Residue substitutions in a minibinder against an archaeal homing endonuclease

The target is an archaeal homing endonuclease, with the sequence: MNDDVWWLLGVIAGDGYVGKYFVEISDMHKENLEVVADAIRKLGCKPVITKDARERRYRLWVNSKAFADLIKGLGFPIPKPPFNHVAYVQGLYDAEGHVEYWRPKRTVRINFANKNWDIIRLVIETLTSIGVQKPYVRYSSRSYRVQLYRKEDVTPSRRT

The starting binder has the sequence: DVDDAEAFAATVYSLTISFYKRLFPSTKSPTIERYLRAAARIRAREALREALGSDDVSDEEVDAVARRGRELLERQ

In silico complex, binder last:
């Protein structure tokens, strides 16, 4: 089965809206929505990307009751088991995650925020299951926030 | 200086991808890889703008930085 469906559910849960007759996904960058659109076309749907001149965000629209019903039937915003937890969390991270590169302090920090604790718990459990060490969790600005720190020169990823 | 800014942006490109792959080491989907590369390119453009103090960053400059960032990844 194609794990891109679970990834799409994560993207929609992070940046999207599921109506009765449509699904919408928004992003500041058209390039991101083009990748999402191609994945949706592979499912046989006809997404349309638009931009209102008065808005900074692009919007991807899927005007399909069948697609909206598919998303809801799989479980939204959190899929019903069984599902690919890693692919879903990748979609959430791609939609809502933030990588901070702070040049003066030479630090890298990952931030992910969501107001829904059940989503945050799933993210923590999934990251833990694939070996991520103790993510830091706090509640601030009406959202739960997961933070992961990485110093530029401290990880094994520097091997050549 | 321009060379320092380009080196920083290329590093941002490579770190965006390498950190993602450490976070999700079993990623095999071409769709997810394509999204990741698009995101890395966006981050590199932002890093280049910030380091140069200018919004005048062309697609050609970003493409060159992205290529340089991919070269850094190949050496890991």
């Amino acid at each position: 089965m194609n794990d891109d469906v679970w990834w799409l559910l994560g993207v929609i849960a992070g940046d999207g809206y599921v109506g009765k007759y449509f699904v919408e996904i928004s992003d500041m960058h058209k390039e991101n929505l083009e990748v999402v659109a191609d994945a949706i076309r592979k499912l046989g749907c006809k997404p349309v990307i638009t931009k209102d001149a008065r808005e900074r965000r692009y919007r991807l629209w899927v005007n399909s009751k069948a697609f909206a019903d598919l998303i809801k039937g799989l479980g939204f915003p959190i899929p019903k088991p069984p599902f690919n937890h890693v692919a879903y969390v990748q979609g959430l991270y791609d939609a809502e995650g933030h990588v901070e590169y702070w040049r003066p302090k030479r630090t890298v920090r990952i931030n992910f925020a969501n107001k829904n604790w059940d989503i945050i718990r799933l993210v923590i459990e999934t990251l833990t299951s694939i070996g991520v060490q103790k993510p830091y969790v706090r509640y601030s600005s009406r959202s739960y926030r997961v933070q992961l720190y990485r110093k530029e020169d401290v990880t094994p990823s520097r091997r050549t | 200086d321009v060379d320092d800014a380009e080196a920083f942006a290329a590093t941002v490109y490579s770190l965006t991808i390498s950190f993602y792959k450490r976070l999700f080491p079993s990623t095999k989907s071409p769709t997810i890889e394509r999204y990741l590369r698009a995101a890395a390119r966006i981050r590199a453009r932002e890093a280049l703008r910030e380091a140069l103090g200018s919004d005048d960053v062309s697609d050609e400059e970003v493409d060159a930085v992205a290529r340089r960032g991919r070269e850094l990844l190949e050496r890991q």

Every structure and effect described here comes from computational prediction of the complex, and none has been measured.

1. The first candidate substitutes three binder phenylalanines: F8Y and F19Y in the first helix, and F24W in the loop that follows. F8 touches target R103, F19 meets I110 and R150, and F24 lies among V89, Q90, Y93, L127 and I130. The combination is predicted to be advantageous and becomes the parent sequence, the basis for further changes. Y8 keeps target R103, Y19 shifts to V108, and W24 adds V86 while losing L127. The broad indole may suit this largely nonpolar patch, although its effect cannot be separated from those of the tyrosines.

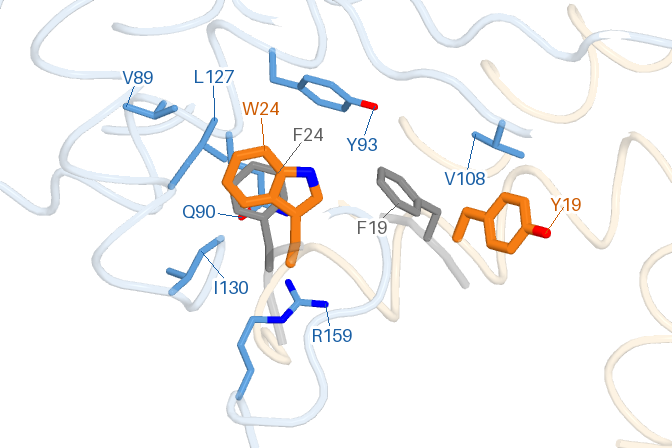
F24W and F19Y with target residues including V89, Y93, V108 and I130; old side chains are gray, new ones orange and target residues blue. In every panel, a dashed line is a polar contact in that particular model; only those that persist from model to model count as bonds in the text.

2. S29H changes a binder loop serine that hydrogen bonds to target D4. The candidate ranks far lower, and the parent sequence is retained. The binder can no longer be placed reliably, so there are no new contacts to interpret. A small hydroxyl is a good partner for a nearby carboxylate, and an imidazole ring may not fit the same space.

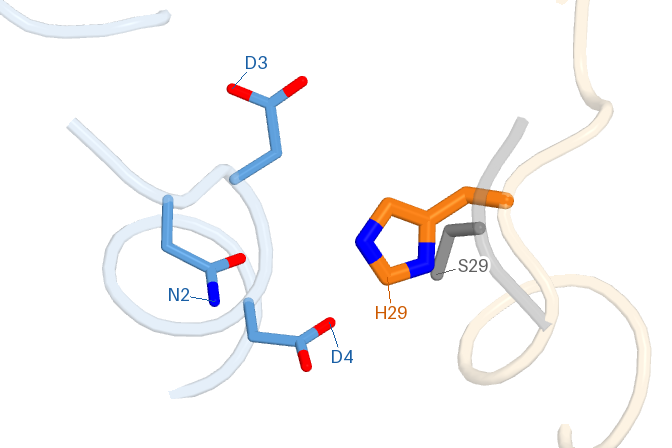
S29H beside target N2, D3 and D4.

3. R22K and L23R in the first helix are combined with R34H in the second. Binder R22 touches target T155, the backbones of R22 and L23 hydrogen bond to R159, and binder R34 rests against V35 while forming a salt bridge with D38. The set is predicted to be severely damaging and is dropped. Again the model finds no dependable arrangement of the two chains. Putting a charge in place of leucine could be costly, as could losing the salt bridge, but the cause is unresolved.

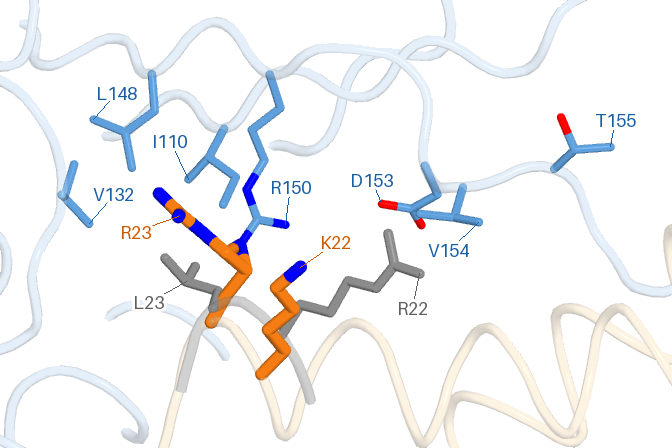
L23R and R22K near target I110, V132, L148, R150 and D153.

4. Next come A38K and R43S, both in the second helix. Binder A38 contacts target E31, and R43 only grazes V99. The pair is computed to be strongly unfavorable, leaving the parent sequence unchanged. K38 lies along target E31 and V35 without forming a salt bridge, and S43 makes no lasting contact. Binder Y20 also loses its hydrogen bond to target Q90 and its contact with Y93. Lysine may be too large at position 38, or serine too short at 43.

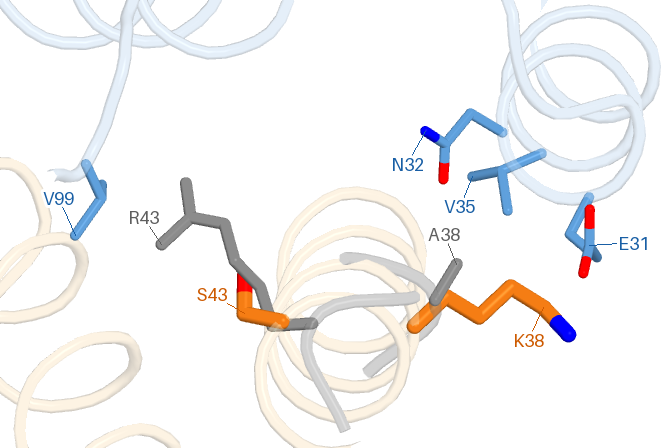
A38K and R43S with target E31, N32, V35 and V99.

5. This candidate pairs Y20K with A38T. Binder Y20, in the first helix, hydrogen bonds to target Q90 and D94 and leans on Y93, while A38 sits against E31. The substitutions are predicted to stabilize the complex, and both enter the parent sequence. K20 trades the tyrosine's contacts for a salt bridge with target D94, and T38 stays against E31. Binder L15 now reaches target V108, while Y19 moves from V108 to V99 and I110. The charge pair is a plausible source of the gain, though threonine may contribute.

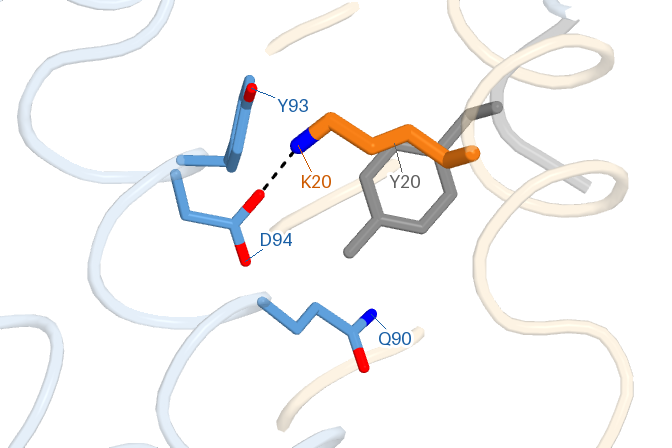
Y20K with target Q90, Y93 and D94.

6. T38H alone replaces the binder threonine that contacts target E31. It is predicted to destabilize the complex greatly, and threonine stays. H38 still touches E31, and binder Y19 gains target V154, so the contacts offer no clear explanation. Since alanine and threonine are accommodated here, while the histidine and lysine candidates fare poorly, the site may prefer a small side chain.

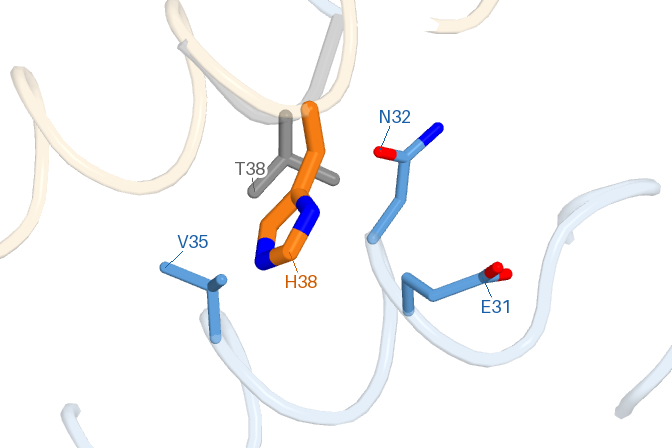
T38H beside target E31, N32 and V35.

7. I32L and R43M lie at opposite ends of the binding stretch of the second helix. Binder I32 touches target W7 and Q90, and R43 hydrogen bonds to the backbone of V99. This candidate falls far below the parent sequence and is set aside. L32 keeps only W7, M43 meets target Y101 without the hydrogen bond, and binder T31 loses contact with target D4. Leucine's different branching or the missing positive charge at 43 could be responsible.

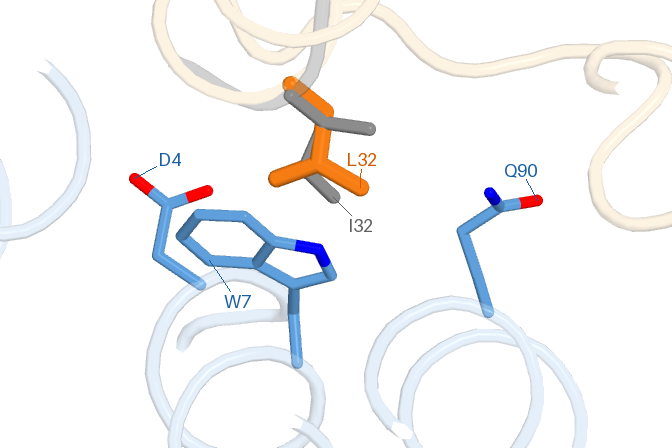
I32L with target D4, W7 and Q90.

8. D4E lengthens the binder's own D4, a first-helix residue with no persistent target contact. The substitution is predicted to be tolerated, ranking about level, and the parent sequence keeps aspartate. E4 also stays clear of the target, although binder T31 loses its contact with target D4. Little effect is expected from exchanging similar acids outside the interface.

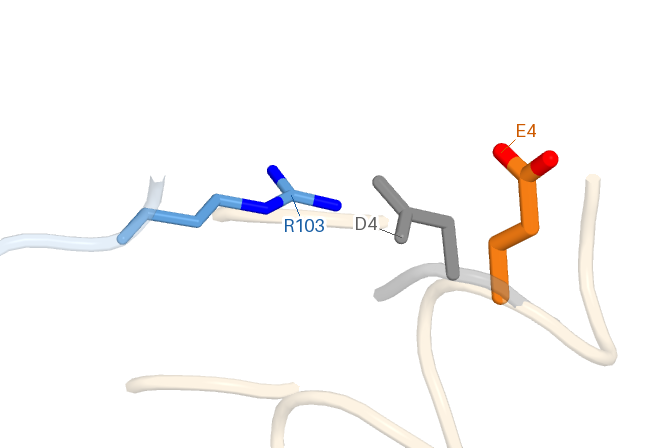
Binder substitution D4E with target R103.

9. L23F is tested together with S29T. Binder L23 nestles against target I130 and L148, and S29 hydrogen bonds to target D4. The pair ranks lower and is not carried forward. T29 preserves the hydrogen bond, and binder T27 gains target V86 and A87. F23 touches target V86, V89, Q90, L127 and I130, but binder W24 loses the first three of these. The two rings appear to compete for one patch, although a cost from T29 cannot be excluded.

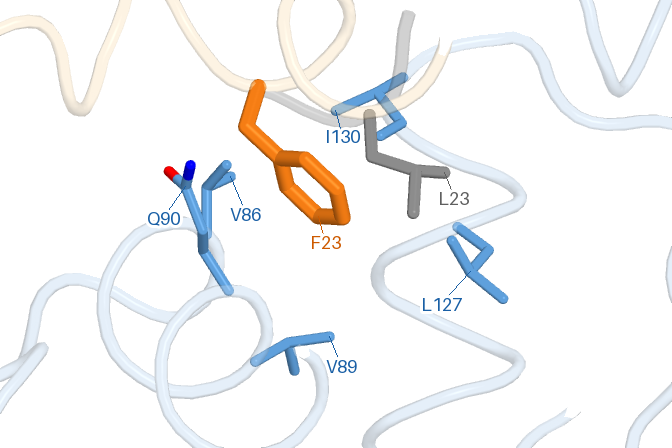
L23F with target V86, V89, Q90, L127 and I130, the old binder being superimposed on the new pose.

10. L23M changes only the binder leucine that meets target I130 and L148. It is computed to be unfavorable, so leucine remains. M23 retains L148 and reaches Y93 and L127, but gives up I130. Both this residue and phenylalanine touch more of the target than leucine does, yet neither candidate ranks as high. Leucine's compact, branched shape may matter more than reach.

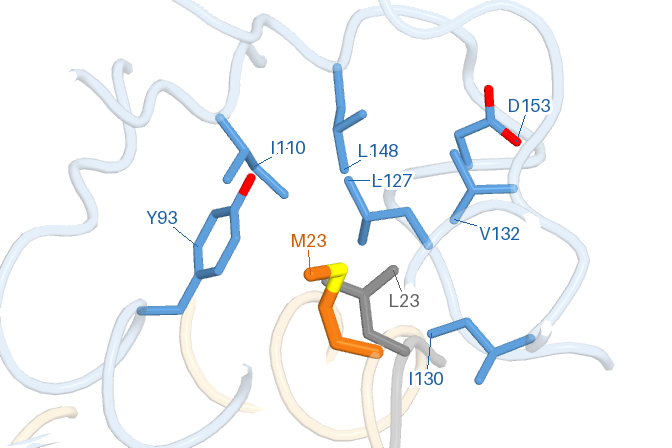
L23M among target Y93, I110, L127, I130 and L148.

11. R43K replaces the binder arginine that hydrogen bonds to the backbone of target V99. Lysine is predicted to be advantageous and joins the parent sequence. K43 rests against target V99 and Y101 with no such bond; elsewhere, binder Y19 gains V154 and W24 loses V86. The arginine's hydrogen bond is evidently dispensable. Lysine may fit better because it offers a slender hydrocarbon chain while keeping the positive charge that serine and methionine lack.

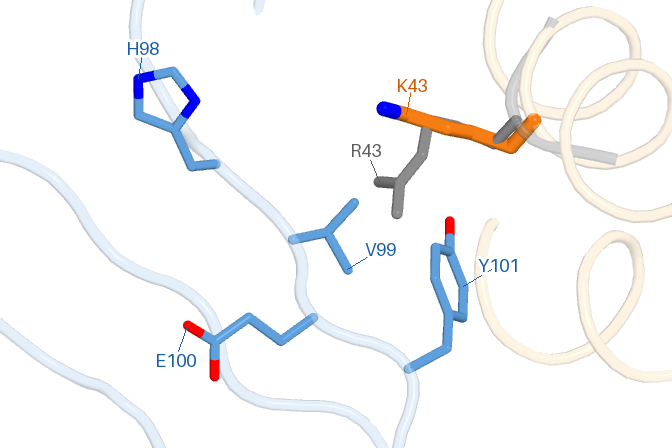
R43K alongside target H98, V99, E100 and Y101.

12. The next candidate carries I17V, T27V and L36A. Binder I17 and L36, one in each of the first two helices, make no sustained target contact, whereas loop residue T27 hydrogen bonds to target Q90. The candidate ranks higher, and all three substitutions are kept. V27 lies against target V86 and A87, while V17 and A36 remain out of contact. Valine resembles threonine in shape and may suit these nonpolar neighbors better, but the other two changes could help by adjusting the binder's own fold.

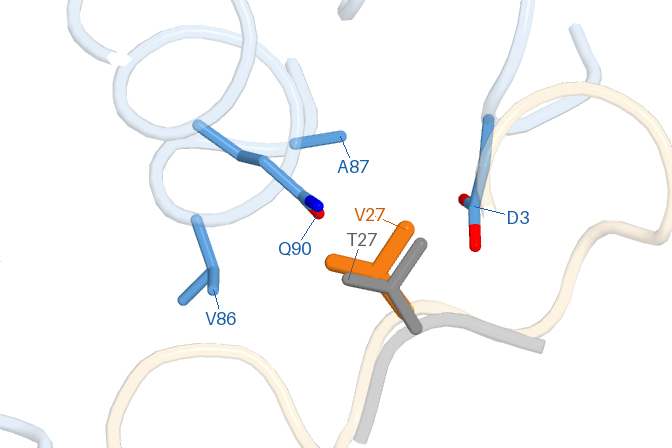
T27V with target D3, V86, A87 and Q90.

13. L15N, I32K and K43E are introduced together. Binder L15, in the first helix, spans the target strand residues Y101, R106, T107 and V108; I32 touches W7, and K43 touches Y101. A large destabilization of the complex is predicted, and the parent sequence stands. N15 holds only Y101, K32 lies against W7 and Q90, and E43 loses steady contact. The salt bridge from binder R22 to target D153 also disappears. Replacing two hydrophobic residues with polar ones and reversing a charge could each contribute.

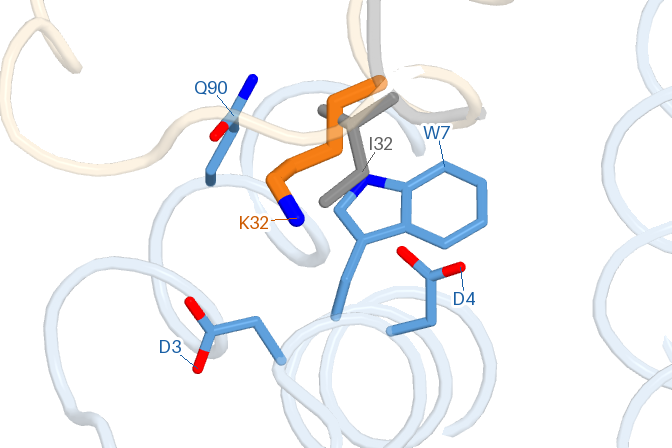
I32K with target D3, D4, W7 and Q90.

14. This candidate combines L15Y, R22Q and R34Q. Binder L15 covers target Y101 and R106 through V108. R22 runs along target D153 through P156, forms a salt bridge with D153, and hydrogen bonds to the backbones of I130 and E152. R34 touches target V35 and pairs with D38. The combination is computed to be highly unfavorable and is discarded. Y15 keeps only Y101 and V108, Q22 shifts to P156 and hydrogen bonds with S157, and Q34 retains just V35. Losing both salt bridges probably matters, although the reduced contact at position 15 may too.

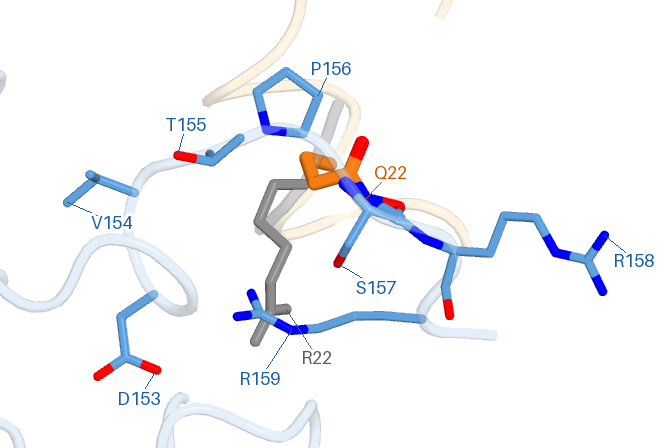
R22Q beside the target segment from D153 to R159.

15. R22K, made on its own, keeps the charge of the binder arginine that ties together target I130 and E152 through P156. The substitution is predicted to be damaging, and arginine is retained. K22 still touches D153 and hydrogen bonds to the E152 backbone, but loses the salt bridge, the bond to I130 and the contacts with V154 through P156. Binder T11 and L15 also lose target R106. Charge alone seems insufficient: arginine's flat guanidinium group can engage several acceptors in a geometry that lysine cannot copy.

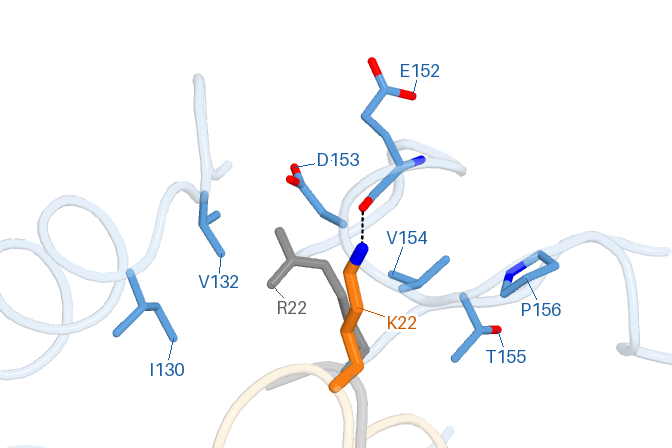
R22K with target I130, V132 and E152 through P156.

16. S18L in the first helix accompanies Y35F and A39K in the second. Binder S18 touches target P156, and A39 brushes N32. Y35 sits among target W7, N32, V35, V36 and D94 and hydrogen bonds to the D94 backbone. The candidate ranks much lower and is not adopted. L18 keeps P156, and F35 keeps the ring contacts but cannot form the hydrogen bond, which K39 now makes instead. Binder T11 and L15 lose target R106, and binder R22 comes close to the like-charged target R159. The missing hydroxyl or the added bulk may disturb the fit, but no single substitution can be blamed.

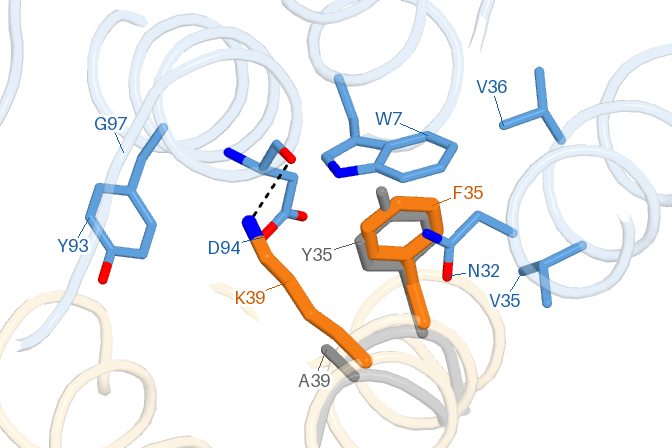
Y35F and A39K with target W7, N32, V35, V36 and D94.

The best design is candidate 12, which ranks far higher than the starting binder and has a confidently predicted interface. It carries F8Y, I17V, F19Y, Y20K, F24W, T27V, L36A, A38T and R43K, giving the sequence: DVDDAEAYAATVYSLTVSYKKRLWPSVKSPTIERYARTAARIKAREALREALGSDDVSDEEVDAVARRGRELLERQ

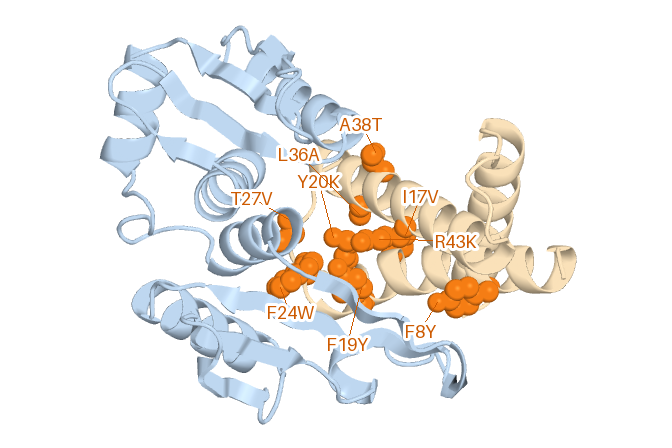
The final complex, with the target pale blue, the binder pale orange and side chains that differ from the start as orange spheres.

For this target, the predictions favor a hydrophobic center surrounded by specific polar contacts. Binder L15 and Y19 cover the target strands around V99, Y101, V108 and I110. L23 fits against I130 and L148, W24 occupies the patch from V86 to Y93, and V27 meets V86 and A87. Binder I32 and Y35 lie against target W7, with the tyrosine hydroxyl available to the D94 backbone.

The preferred polar contacts join binder K20 to target D94, R22 to D153 and nearby backbone, R34 to D38, and S29 to target D4. Position 38 appears to need a small residue, and position 43 does best with lysine beside target Y101. Single substitutions support the choices at 22, 23, 29, 38 and 43; the others rest on combined changes and modelled contacts.

The predictions argue against histidine at 29 or 38, methionine at 23 and lysine at 22. More tentatively, they discourage an aromatic ring at 23 that competes with W24, polar replacements at 15 and 32, and loss of the positive charge at 34 or 43.